The binder covers a mostly helical patch of a carrier domain-containing protein from Streptomyces, where hydrophobic side chains lie among small polar residues and acidic loops. All structures and binding effects described here come from computation, and none has been measured.

The target sequence is: MSDKDLGLDDLVQLVAEVIGGASVTADDNFFDLGGDSLHAAQLALLLDERWDQSVDVMVILTADSIREMYTEIVEGRADSFTPALN

The starting design, a 94-residue minibinder, is: SKAMAVLGVFRLVDDARGAKSADDAVKIGNKVKDVIRKNLSKKTADRILAKVGKVFNATIDEVKDMEKKGVPAKEIAKVIIRAILQATQIVANN

Structure prediction before any mutation:
Amino acid sequence: MSDKDLGLDDLVQLVAEVIGGASVTADDNFFDLGGDSLHAAQLALLLDERWDQSVDVMVILTADSIREMYTEIVEGRADSFTPALN
Amino acid sequence: SKAMAVLGVFRLVDDARGAKSADDAVKIGNKVKDVIRKNLSKKTADRILAKVGKVFNATIDEVKDMEKKGVPAKEIAKVIIRAILQATQIVANN
């Protein structure tokens, strides 16, 4: 159970879980690991379900590495953040 | 059915992972159109194909320009993936 913000290591672990790979690092490319469009959809679903993190699947499909994916997720969160109390 | 069309178009992202040219964009666009025709009534398909055709024509022109500028293949693939996702959304919304 996660009640904290998503970390890079959390994303790496989640990618490894979805693809079924053991040797996943932050510098790996999603497609090079054997990820496909269905894996990307599963990853987006798990990010929403487990981390309450809404992610555009385009980010997953086009990031050059898991580290870049994480950076885009965090920047998207920051870019969409409204500083007023909501 | 619409669900089958949405899924079928979305899965064409897998074909785009190796895409690197305007010719690849044409081929993928044709596959998108075929999925739409196969899974929807003629009336619905024709409406959606008009919108999807505009997306892929613009994408093909963009990729041609990227090729002229020497843009790396991975950036070309991203543009084609974007077009597929736009097409998926058009199918889902119509």

The binder's helix 1 lies against target S37 and L38, and its helix 4 against target M58, L61 and T62. Each mutant is made from the best design so far, called the template, and compared with it. Replacements always refer to binder residues.

The first mutant is R17I/Q89K. Loop residue R17 rests on target F31 and hydrogen-bonds to its backbone, while Q89 in helix 4 makes no steady contact. The takeaway is that predicted binding improves, and this mutant becomes the template. I17 stays against F31 without the hydrogen bond, and K89 does not engage the target. Isoleucine plausibly suits the aromatic ring, although the pair cannot be separated here.

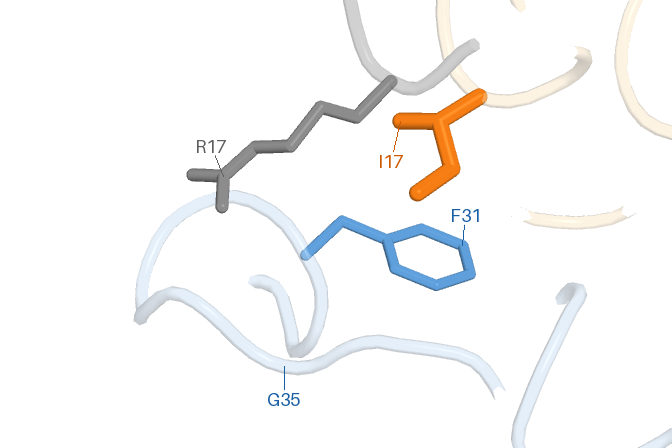
R17I beside target F31 and G35, with the old side chain in gray, the new one in orange and target residues in blue. Each close-up shows one of several predicted models, with close polar atoms joined by dashes; only those that persist from model to model count as bonds in the text.

K78E reverses a charge in helix 4, where K78 lies against target T62, hydrogen-bonds to its backbone and forms a salt bridge with target D64. Applied to the template, it is predicted to disfavor binding. E78 still touches T62, but the loss of both polar interactions probably accounts for the decline.

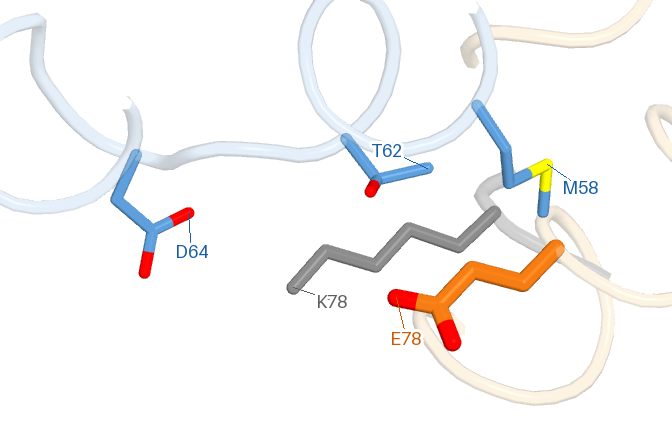
K78E with target M58, T62 and D64.

R11K shortens a basic side chain in helix 1. R11 forms a salt bridge with target D36, hydrogen-bonds to S37 and leans on L38. The computed binding is essentially unchanged, so the template stays. K11 retains only the L38 contact, suggesting that the arginine's polar interactions add little.

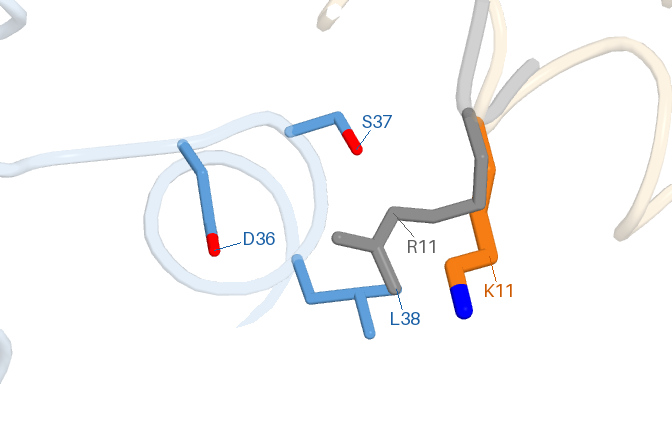
R11K with target D36, S37 and L38.

F10W enlarges the helix 1 ring that sits against target S37, A41 and V57. Relative to the template, this mutant is expected to bind worse. W10 hydrogen-bonds to the S37 backbone and touches S37 and V57, though not A41. The bulkier indole may fit this site less well, despite the added bond.

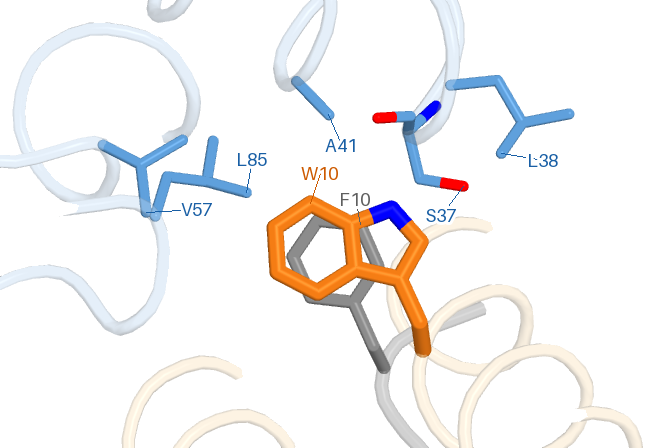
F10W with target S37, L38, A41 and V57.

K78Q puts a neutral amide in place of the lysine that binds target T62 and D64. Here predicted binding deteriorates sharply. Q78 hardly reaches either residue, and binder R11 loses its salt bridge to target D36. Losing the lysine's interactions again seems costly, but charge alone cannot explain why glutamine fares worse than glutamate.

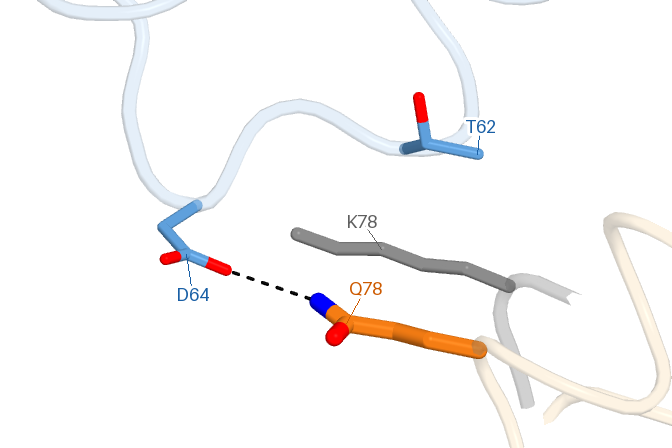
K78Q with target T62 and D64.

A92W places a large ring near the end of helix 4, where alanine has no steady target contact. In the model this replacement is binding-neutral, and it is not kept. W92 finds no lasting partner either, so its hydrophobic surface apparently goes unused.

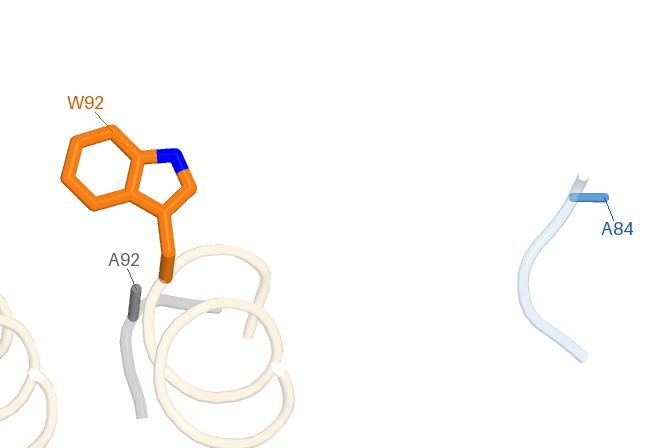
A92W with target A84.

F10K/L85M changes both helices. F10 contacts target S37, A41 and V57, and binder L85 contacts target M58 and L61. The prediction is for greatly weakened binding. No reliable bound arrangement emerges, so new contacts cannot be assigned. Placing a charge against a largely nonpolar site is a plausible cause, but the methionine may contribute.

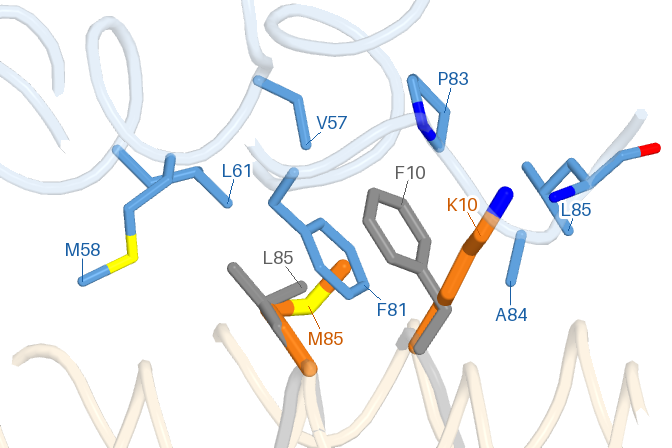
F10K/L85M overlaid on the template's pose, with target V57, M58, L61 and F81.

A3M lengthens a residue near the start of helix 1 that has no stable contact with the target. This mutant is expected to bind about as well as the template, which is retained. M3 also stays clear of the target, the likely reason that it makes no difference.

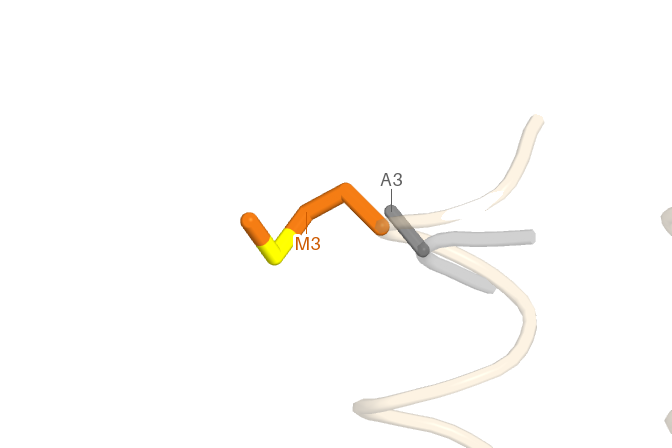
A3M, with no target residue close enough to draw.

F10W/I17R combines tryptophan at the site formed by target S37, A41 and V57 with a return to arginine where I17 touches target F31. The result is a steep fall in predicted binding. W10 bonds to the S37 backbone and now reaches A41 as well. R17 touches F31 without its original hydrogen bond, and binder K78 loses its bond to target T62. The decline exceeds that of F10W alone, suggesting that isoleucine is the better residue at position 17.

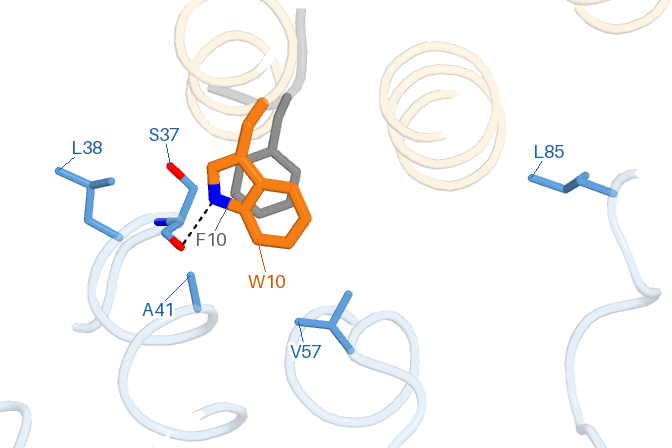
F10W from the F10W/I17R mutant, with target S37, L38, A41 and V57.

F10W/K78E replaces both the ring against target S37, A41 and V57 and the lysine paired with T62 and D64. Applied to the template, the combination disfavors binding in the model. W10 keeps the ring's partners and bonds to the S37 backbone, while E78 touches M58 and T62 without a salt bridge. Binder K74 picks up a hydrogen bond to the T62 backbone, which may be why the two penalties do not obviously add.

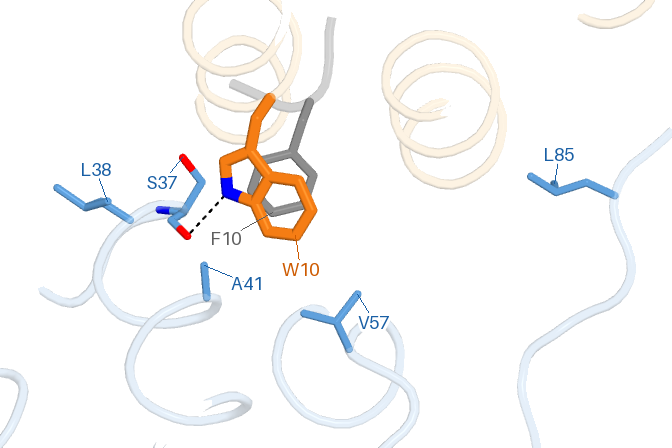
F10W from the F10W/K78E mutant, with target S37, L38, A41 and V57.

L85V shortens the helix 4 side chain that lies on target M58 and L61. Computed binding is improved, and this mutant becomes the template. V85 touches only M58, while binder K89 gains a salt bridge with target D56. The smaller residue may let the helix settle in a way that brings these charges together.

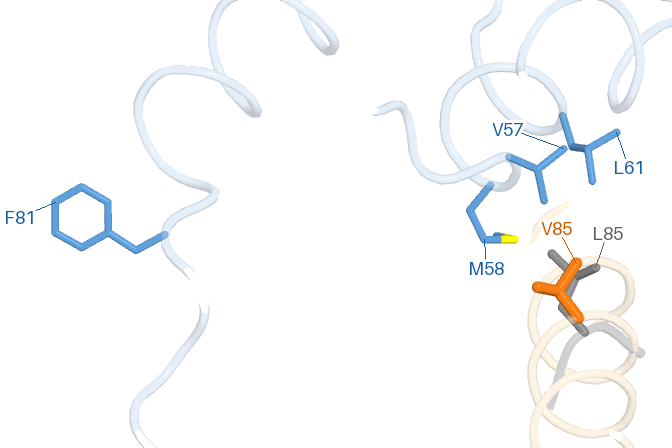
L85V with target V57, M58, L61 and F81.

V13L/D14S alters neighbors in helix 1. V13 touches target S37 and L61, and D14 hydrogen-bonds to the side chain and backbone of S37 while lying near the like-charged D36. Relative to the template, the mutant is predicted to bind far worse. The model cannot place it with confidence. Leucine may crowd the interface, or serine may fail to reproduce the aspartate's hydrogen bonds.

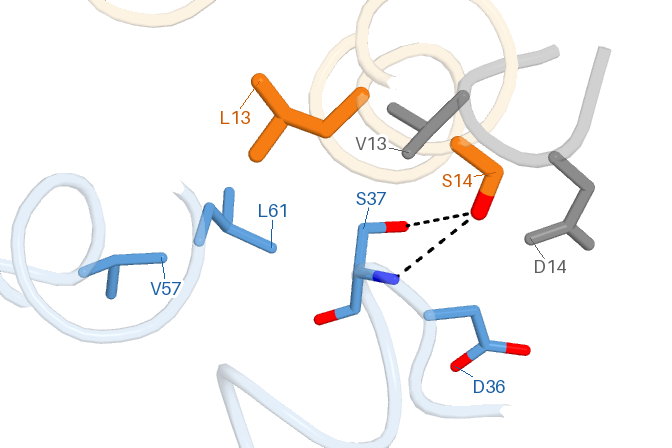
V13L/D14S with target D36, S37, V57 and L61.

R11K/A77M joins a replacement in helix 1 to one in helix 4. In the current template R11 touches only target L38, and A77 has no steady contact. The upshot is better predicted binding, so both replacements are carried forward. K11 stays on L38 and M77 reaches target F31, although the salt bridge from binder K89 to target D56 disappears. R11K was neutral in an earlier template, which points toward the new packing on F31, but A77M is not tested alone.

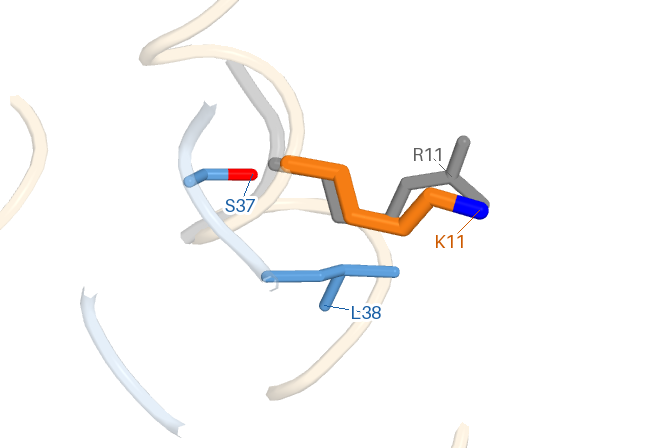
R11K from the R11K/A77M mutant, with target S37 and L38.

I81Y/R82L changes the middle of helix 4, where I81 contacts target F31, M58 and L61, and R82 lies along M58. Together the replacements are predicted to disfavor binding strongly, and no dependable pose is found. Tyrosine may be too large for the space isoleucine fills, though the loss of arginine could also matter.

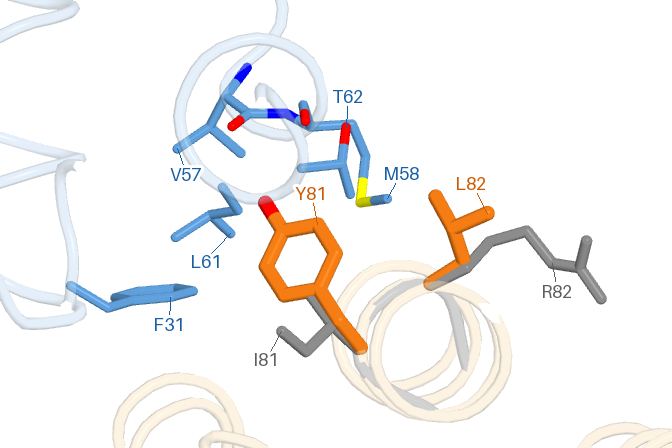
I81Y/R82L overlaid on the template's pose, with target F31, M58, L61 and T62.

K78V/R82T shortens two basic residues, the lysine that engages target T62 and D64 and the arginine on M58. Modelled binding is severely weakened, with no convincing placement on the target. Valine cannot make the lysine's polar interactions, in keeping with the other replacements at position 78, but threonine's share of the effect is unknown.

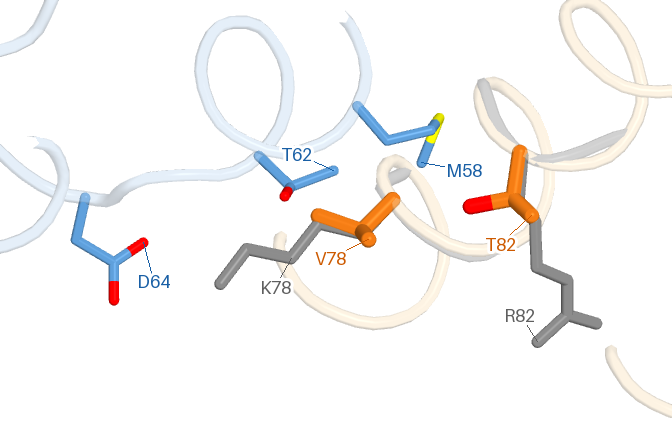
K78V/R82T overlaid on the template's pose, with target M58, T62 and D64.

V13N/K74Y replaces the valine against target S37 and L61 and a helix 4 lysine that only grazes target D64. This mutant is expected to bind much worse than the template. Its pose is uncertain, so contacts offer no explanation. A polar amide may be poorly suited to L61, but an effect of the tyrosine cannot be excluded.

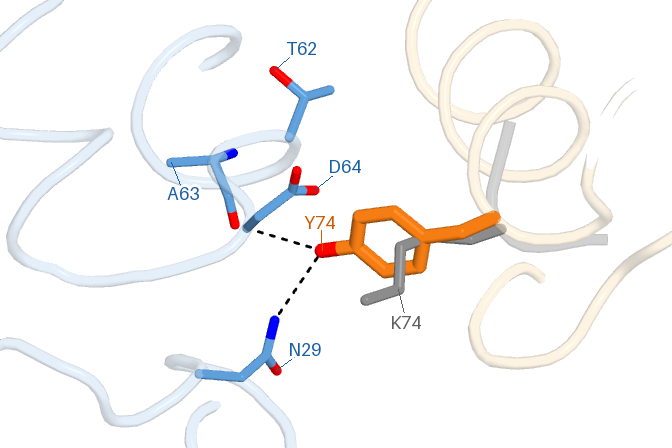
K74Y from the V13N/K74Y mutant, with target N29, T62, A63 and D64.

The best design overall carries R11K/R17I/A77M/L85V/Q89K. It is predicted to bind far better than the starting design, through a confidently modelled interface.

Its sequence is: SKAMAVLGVFKLVDDAIGAKSADDAVKIGNKVKDVIRKNLSKKTADRILAKVGKVFNATIDEVKDMEKKGVPAKEIMKVIIRAIVQATKIVANN

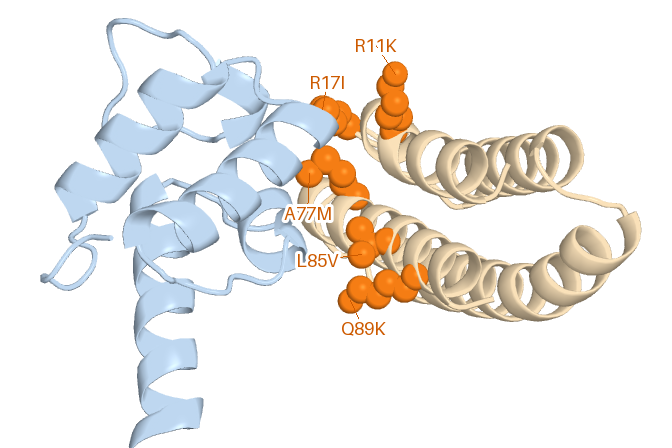
The final complex, with the target in pale blue, the binder in pale orange and side chains that differ from the start as orange spheres.

Against this target, the predictions favor hydrophobic side chains of well-matched size. Binder I17, M77 and I81 gather around target F31, and I81, R82 and V85 cover target M58, with valine preferred to leucine at position 85. Phenylalanine is preferred to tryptophan at binder position 10, against target S37 and V57. The clearest polar requirement is lysine at position 78, which reaches the backbone of target T62 and the charge of D64. Position 11, on target L38, accepts either lysine or arginine.

The predictions also favor leaving binder V13 against target L61 and binder D14 bonded to target S37, although the evidence here, as for I81 and R82, comes only from paired replacements. They argue against extra bulk at position 10, a return to arginine at 17, and acidic or neutral substitutes for K78. Enlarging residues that do not reach the target, as at positions 3 and 92, brings no predicted benefit.